# Designing a helical minibinder against DNA primase

How can a small protein grip a surface that mixes oily side chains, exposed backbone and charged groups? Covering nonpolar atoms is usually favorable, but taking water away from a charge has a cost unless a suitable partner replaces it. This is the problem posed by a patch of strands and loops on DNA primase from Alphaproteobacteria.

Target sequence: MANAPARPNFSLINRAAVARLPDVLARLLPGGCPIGNEWHVGSLRGDTGDSLRVRLRGERAGAWCDFATGDKGGDPISLAAAVAGISQDEAARRLARMLGMEDAAHG

The starting design, an 82-residue minibinder with four helices: MTKKERLNIAMLGQFFFIDVENVTDPEELLEFAKRFEEENGVDLLLALEVYLELAEEEGIKTEEYKQIKKLYEYLKREVEKQ

A model of the two together, with the target as the first chain:
């Protein structure tokens, strides 16, 4: 198979997104709100509700899950990909642009 | 417990599964379990039980549900050996 293009720097982009996570979540899931150590929202579409949670602080900040569907991920890139229905590479590039980190989007 | 409190506890169990789903070393799994209980103040087996009970009440039979049930049964057996 032909070599895939170089990946965005997922680790760097995820760490930066976690550092500004409430701002990232306000853009990705604006219908949600922080309660304790979690962002609470109803679904990946941003509906009101309580069954999709994103961890805000700590070693696992950025991890998320949806109780009803079983959709889940470990980081903001996976969340952005799920919200927009796009690949993780494209989600990483969009997050990098959102965060002013366009050099990291190219690897 | 209210339904909200049950959802909160259930989702702590769901997050535990996410943290350990790729862990294969039993000693590493036990360290995650200890850290979970210290950080959350909730018995791990209880959190997984509440997840399973609430999921069953809501008719949730996803692949994740099945995997969490297997994890719960494994951990329950490990606790019973002690």
């Amino acid at each position: 198979m032909a070599n895939a293009p170089a990946r965005p720097n997922f680790s760097l982009i995820n760490r930066a997104a976690v550092a500004r996570l409430p701002d990232v979540l306000a853009r990705l899931l604006p219908g949600g709100c922080p309660i304790g150590n979690e962002w609470h929202v109803g679904s990946l579409r941003g509906d009101t509700g309580d069954s999709l949670r994103v961890r805000l602080r700590g070693e696992r900040a950025g991890a998320w899950c949806d109780f009803a569907t079983g959709d889940k991920g470990g980081d903001p890139i996976s969340l952005a990909a799920a919200v927009a229905g796009i690949s993780q590479d494209e989600a990483a590039r969009r997050l990098a642009r959102m965060l002013g980190m366009e050099d990291a989007a190219h690897g | 417990m209210t339904k909200k409190e049950r959802l909160n506890i259930a989702m702590l169990g769901q997050f535990f599964f996410i943290d350990v789903e790729n862990v294969t070393d039993p000693e590493e799994l036990l360290e995650f379990a200890k850290r979970f209980e210290e950080e959350n103040g909730v018995d791990l087996l209880l959190a997984l039980e509440v997840y399973l009970e609430l999921a069953e009440e809501e008719g949730i039979k996803t692949e994740e549900y099945k995997q969490i049930k297997k994890l719960y049964e494994y951990l329950k057996r490990e606790v019973e050996k002690q």

All structures and effects on binding described here come from computation, not experiment.

At the start, binder helix 1 lies across the target strands bearing R53, R55 and C65. The target's F67 meets binder helices 1 and 3, while its R60 and K72 pair with binder acids. Each mutant is made from the working design, the best so far, and compared with it. Substitutions carry forward only when the mutant ranks higher.

## M11L and D19H

Computed for M11L with D19H: much weaker binding. Binder M11, in helix 1, rests against target S51, R53, C65 and F67, while binder D19 forms salt bridges with target R55 and R60. The mutant cannot be placed reliably on the target. Altered packing or lost charge pairing could be responsible, and both substitutions are dropped.

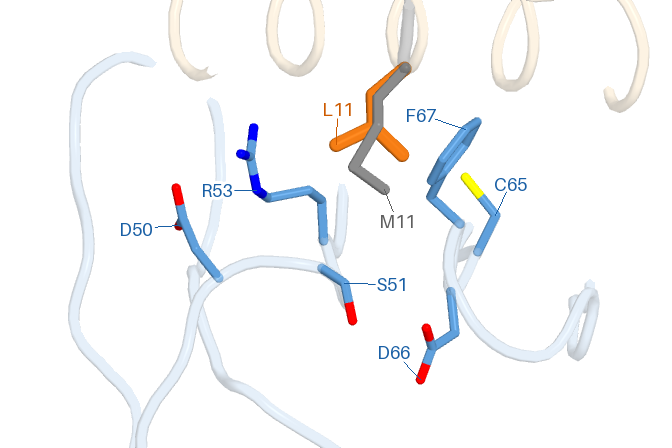
M11L near target S51, R53, C65 and F67, with the old side chain gray, the new one orange and target residues blue. These views use one predicted model apiece and draw its polar contacts as dashes; the text follows the consensus of the predictions, so the two can differ.

## I60K

Predicted binding after I60K is sharply reduced. Binder I60 sits in a loop against target F67 and A68, and with lysine there, no dependable binding arrangement emerges. A likely reason is that a charged, flexible side chain makes a poor cover for an aromatic ring.

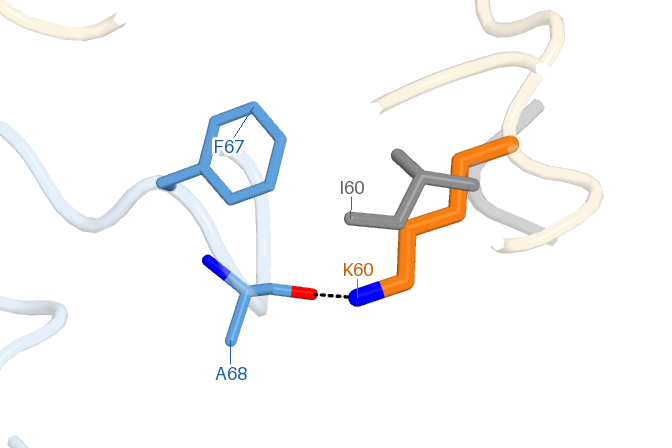
I60K beside target F67 and A68.

## E64M

The E64M mutant's modelled affinity rises above that of the working design. In binder helix 4, E64 touches target G70; methionine keeps that contact and adds target K72. Binder A55 also comes against target F67. Glycine leaves backbone exposed and lysine has a long hydrocarbon stem, so this spot plausibly suits an uncharged neighbor. E64M is carried forward.

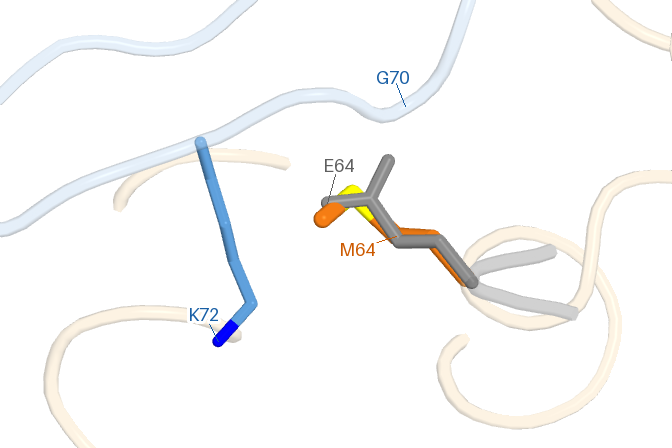
E64M beside target G70 and K72.

## E21I

With E21I, the working design is expected to be matched as a binder. Binder loop residue E21 forms a salt bridge with target K72, which isoleucine only grazes. That bridge may be worth little, as is common when water competes for both charges. E21 stays.

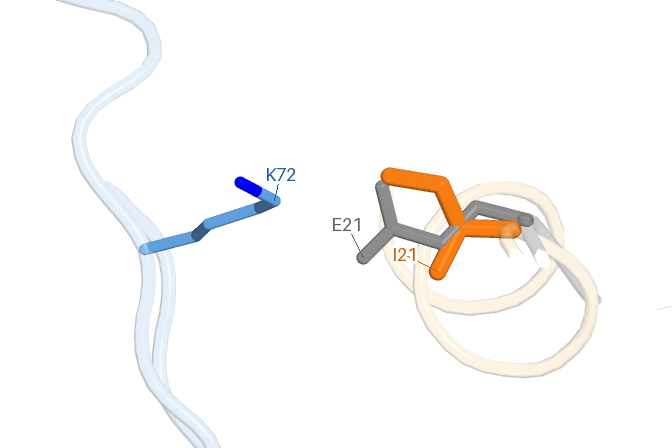
E21I beside target K72.

## M64F

Computed for M64F: essentially unaltered binding. Phenylalanine covers target G70 and K72, as methionine does. Elsewhere, binder Q14 trades its hydrogen bond to the target's D66 backbone for contact with target F67. An aromatic ring seems to add nothing here, and M64 remains.

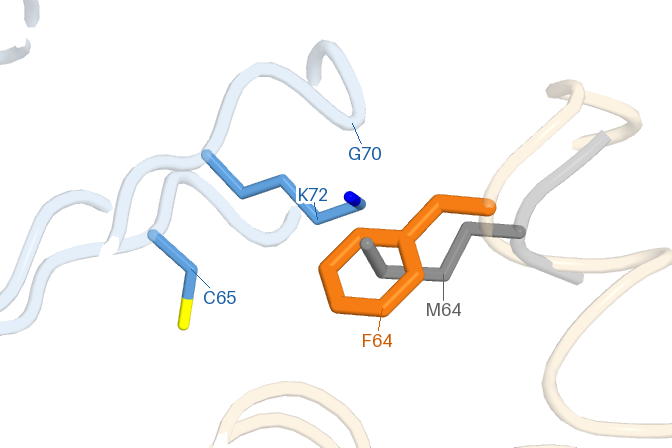
M64F near target C65, G70 and K72.

## M11T and L44P

Predicted binding after M11T with L44P is improved. The smaller T11 touches only target R53, giving up S51, C65 and F67. Binder position 44, in helix 3, has no lasting target contact before or after. Nearby packing shifts: binder L7 gains target R53, binder Q14 gains target F67, and binder F15 gains target V54. Q14 loses its backbone hydrogen bond, and binder I18 leaves target C65.

Threonine may let helix 1 settle differently, or proline may reshape the binder by restricting its backbone. Neither can be credited alone, and both are carried forward.

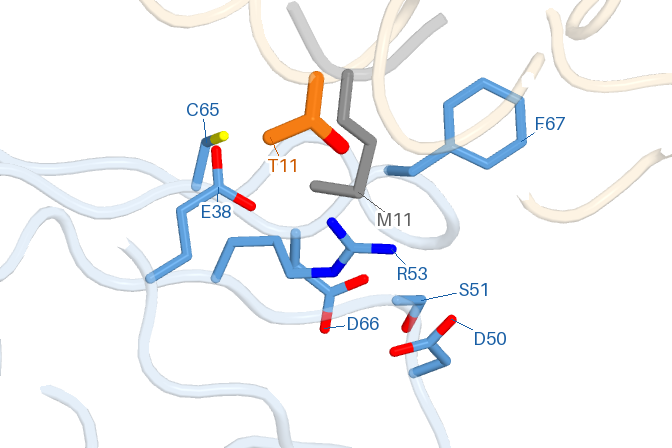
M11T near target S51, R53, C65 and F67.

## Q14M and F15Y

With Q14M and F15Y, modelled affinity sinks below that of the working design. In helix 1, M14 keeps glutamine's contacts with target C65 and F67. Binder F15 spreads over target R53, V54, R55, A63, W64 and C65. Tyrosine hydrogen-bonds to target E38 but retains only R55 and C65 from that patch. Its hydroxyl may draw the ring out of place, although Q14M could contribute.

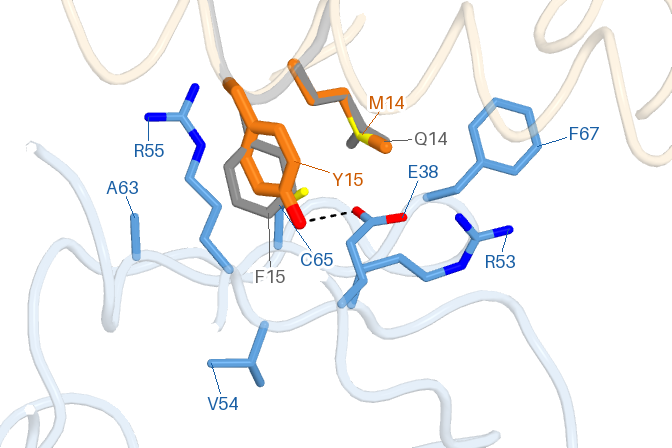
F15Y and Q14M near target E38, R55, C65 and F67.

## F15L and Y51F

Against F15L with Y51F, the working design is expected to be by far the better binder. One substitution removes the ring lying across the target strands; the other removes the hydroxyl from a helix 3 residue touching target F67. The mutant has no trustworthy placement, so contacts cannot divide the blame.

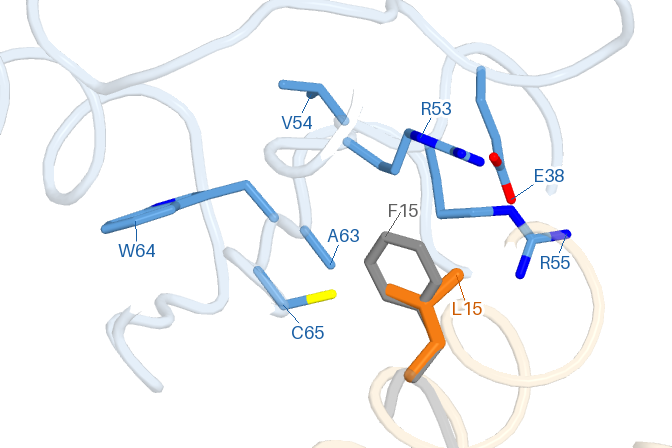
F15L, with the mutant overlaid on the earlier design's pose, near target R53, R55, W64 and C65.

## F17H and D19E

Computed for F17H with D19E: about the same binding. Binder F17 leans on target K72, which histidine scarcely reaches. Binder E19 still touches target R60 but lacks aspartate's salt bridge. Unless the substitutions offset each other, neither lost interaction appears essential. Neither substitution is kept.

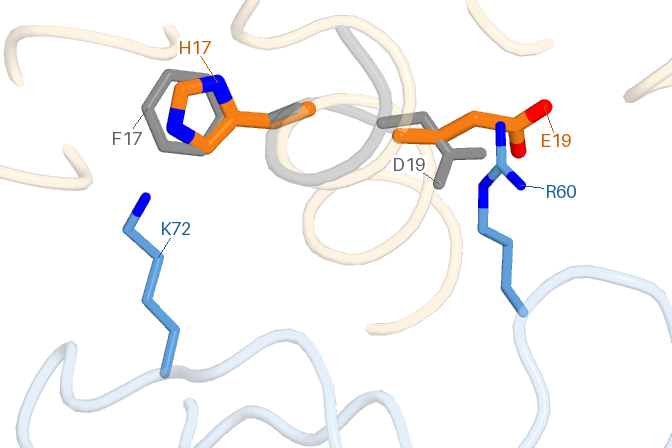
D19E and F17H near target R60 and K72.

## A10W

Predicted binding after A10W is greatly reduced. Binder A10, in helix 1, just brushes target F67, and the tryptophan mutant yields no reliable complex. A light contact need not mean spare room: the bulky indole probably crowds the space that the target's ring occupies.

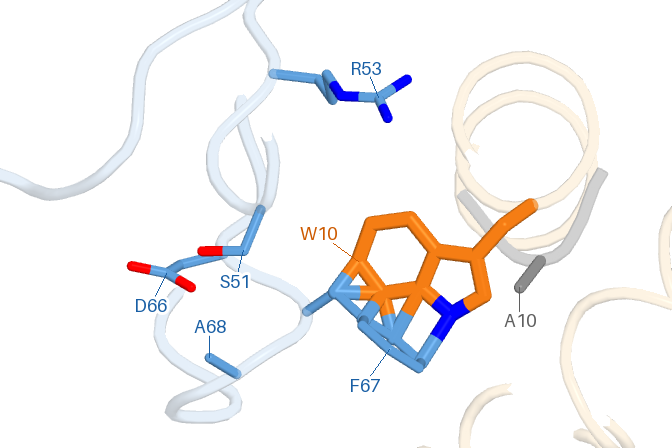
A10W near target S51, R53, D66, F67 and A68.

## F15L

The F15L mutant's modelled affinity falls far below that of the working design. Leucine keeps target R55, A63 and C65 but loses R53, V54 and W64. Being hydrophobic is apparently not enough; a broad, flat ring seems needed to span these strands. This substitution alone could account for the earlier result with Y51F, whose own effect remains unknown.

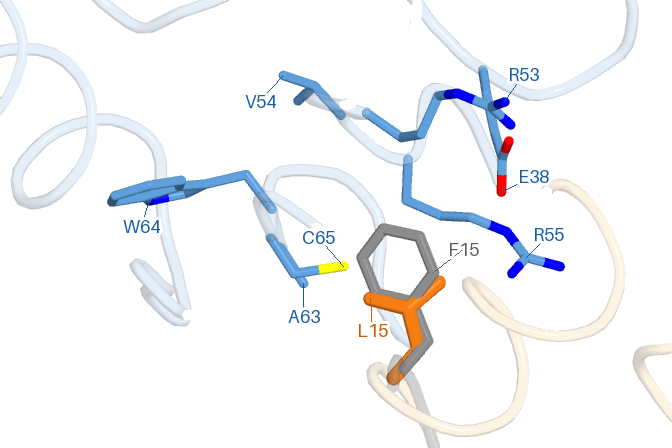
F15L near target R53, V54, R55, A63, W64 and C65.

## N40E

With N40E, the working design is expected to be outperformed. Binder N40, in helix 2, makes no persistent target contact, whereas glutamate forms salt bridges with target R55 and R60. Its extra length and negative charge plausibly bring this helix into the interface.

Binder F36 and E39 also engage target R60, and E39 touches target E59. In exchange, binder F15, F17 and D19 lose packing against target V54, K72 and R60, respectively. N40E is carried forward.

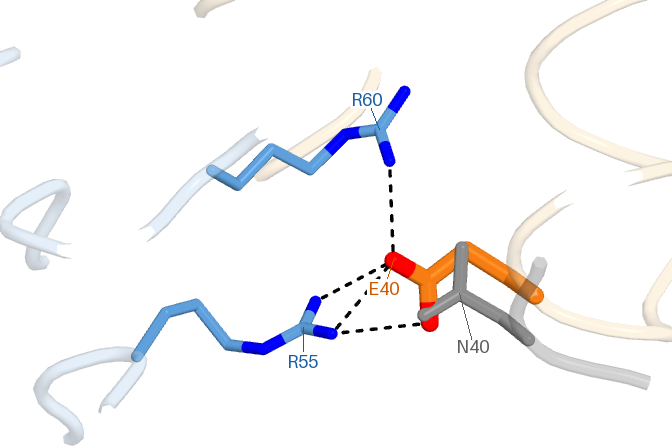
N40E beside target R55 and R60.

## N8D and D19Q

Computed for N8D with D19Q: little change in binding. In helix 1, D8 turns a hydrogen bond with target R53 into a salt bridge, but lies near the target's acidic E38 and D50. Binder Q19 replaces a salt bridge to target R60 with a hydrogen bond and packing. Gains and penalties may cancel, since a new charge feels all its neighbors. N8 and D19 stay.

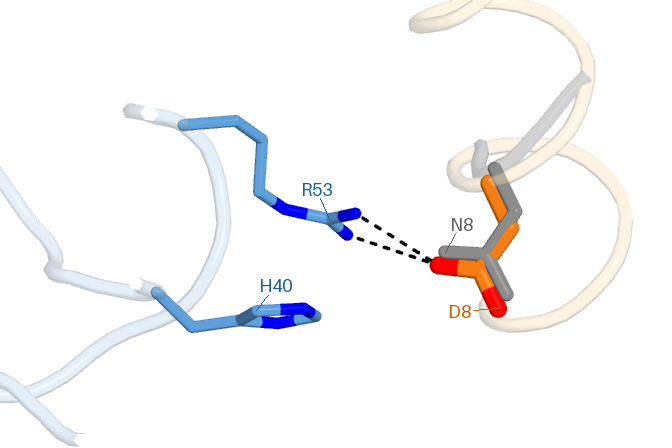
N8D near target H40 and R53.

## E40M and L54I

Predicted binding after E40M with L54I is strongly reduced. Methionine loses the salt bridges to target R55 and R60, and binder F36 also leaves R60, although binder D19 picks up R55. In helix 3, I54 touches target F67 as leucine does. The lost charge is the likelier cause, but L54I is not tested separately.

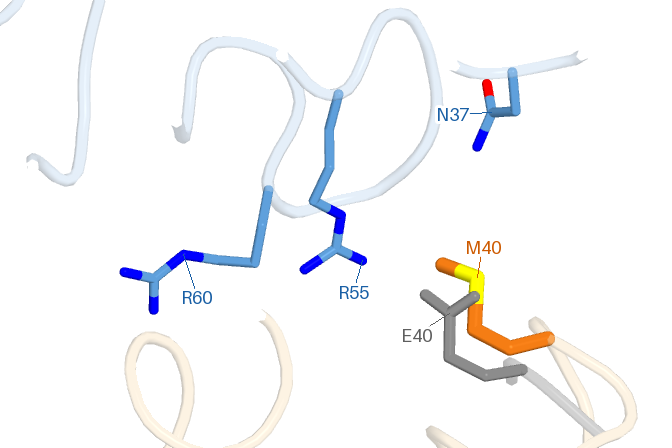
E40M near target N37, R55 and R60.

## E58K

The E58K mutant's modelled affinity stays roughly level with that of the working design. Either side chain at this helix 3 position merely skims target F67, and binder Q14 regains its hydrogen bond to the target's D66 backbone. The charge probably remains in water, where its sign matters little. E58 is retained.

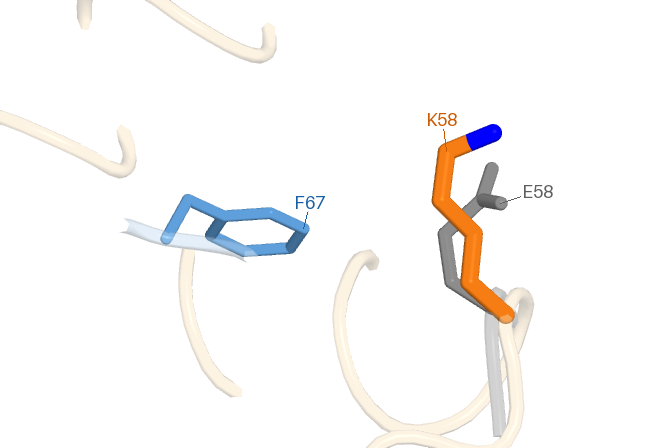
E58K beside target F67.

## Q14F

Against Q14F, the working design is expected to remain the better binder. Glutamine touches target C65 and F67; phenylalanine adds D66, G70 and K72, while binder T62 loses target T69. The wider contact does not explain the decline. Perhaps the ring covers polar groups without offering hydrogen bonds.

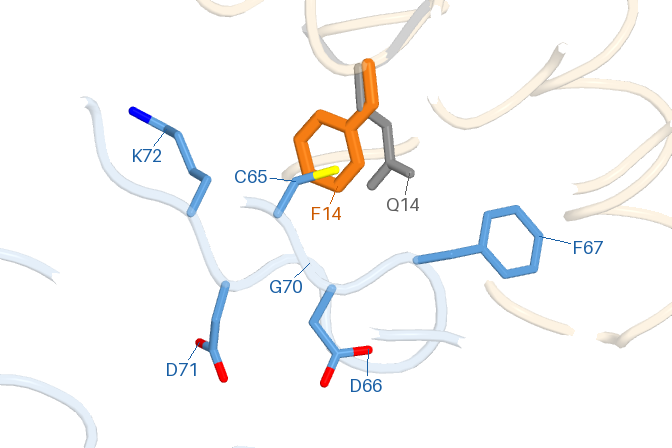
Q14F near target C65, D66, F67, G70 and K72.

## F36L

Computed for F36L: weaker binding. Binder F36, in helix 2, lies against target R60, which leucine hardly meets. Binder E40 also loses its bridge to R60, and a new one between binder R35 and target E59 evidently does not compensate. Aromatic faces associate well with arginine, so the ring may hold R60 where E40 can reach it.

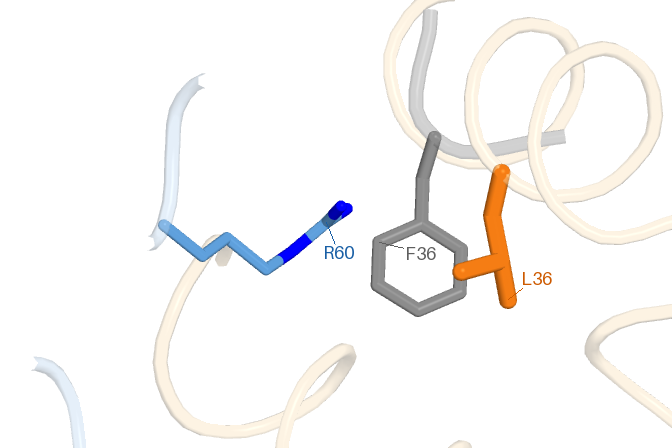
F36L beside target R60.

## A55V and M64Q

Predicted binding after A55V with M64Q is about unchanged. Binder V55 maintains contact with target F67. Binder Q64 loses target K72 but still touches target G70 and hydrogen-bonds to its backbone. With methionine, phenylalanine and, in this pair, glutamine faring alike, neutrality may matter more than oiliness at this position. Neither substitution is kept.

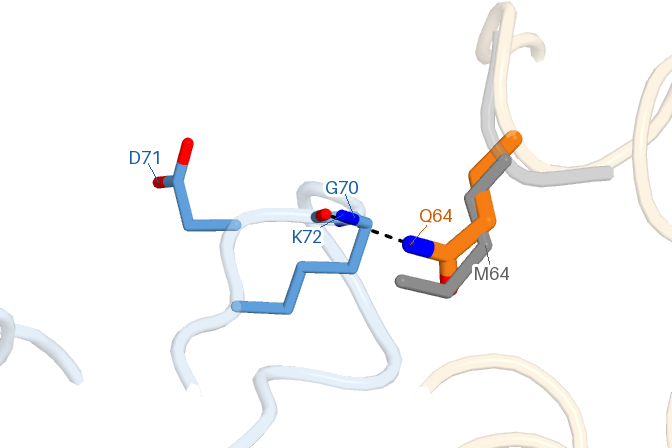
M64Q near target G70, D71 and K72.

## Q14D and F15W

With Q14D and F15W, modelled affinity drops below that of the working design. Binder D14 keeps target C65 but loses F67. Binder W15 hydrogen-bonds to target E38 and covers much of the old patch, though not R53. Binder F36 also leaves target R60. A poorly placed charge, an oversized ring or both could be responsible.

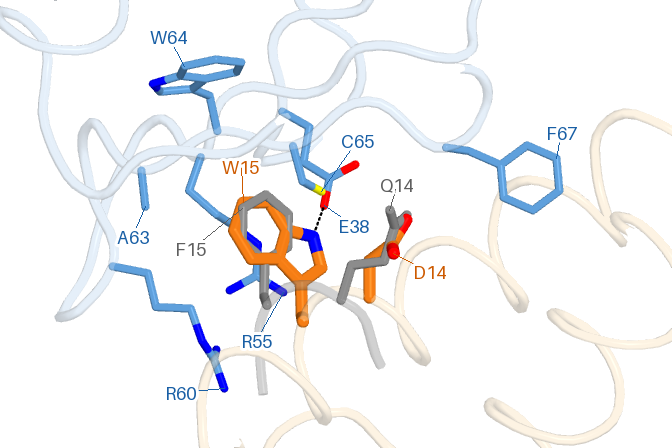
F15W and Q14D near target E38, R55, W64, C65 and F67.

## The final design: M11T, N40E, L44P and E64M

The best design overall carries M11T, N40E, L44P and E64M. It is predicted to bind far better than the start, and its interface is modelled with confidence.

Final sequence: MTKKERLNIATLGQFFFIDVENVTDPEELLEFAKRFEEEEGVDPLLALEVYLELAEEEGIKTEMYKQIKKLYEYLKREVEKQ

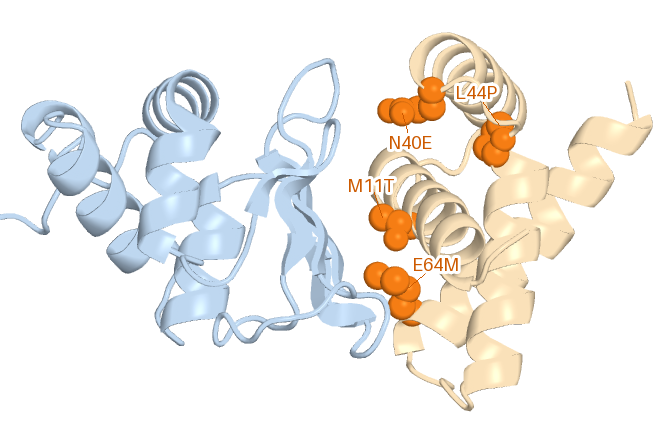
The final complex, with the target pale blue, the binder pale orange and side chains that differ from the start as orange spheres.

## What this target wants from a binder

The predictions favor phenylalanine at binder position 15, lying across the target strands that bear R53, R55 and C65. Leucine is much poorer, and tyrosine and tryptophan each fare worse in paired substitutions. Around target F67, they favor a largely nonpolar enclosure from binder L7, A10, Q14, Y51, L54, A55 and I60. Tryptophan at 10, phenylalanine at 14 and lysine at 60 are best avoided.

Target R55 and R60 are best served by glutamate at binder position 40, supported by an aromatic ring at 36. Near target G70 and K72, the predictions prefer an uncharged residue at binder position 64. Binder T11 and P44 are supported only as a pair.

Charges at binder positions 21 and 58 appear negotiable. Across these models, a longer list of contacts does not by itself make a better design: each side chain has to suit its neighbors in both shape and charge.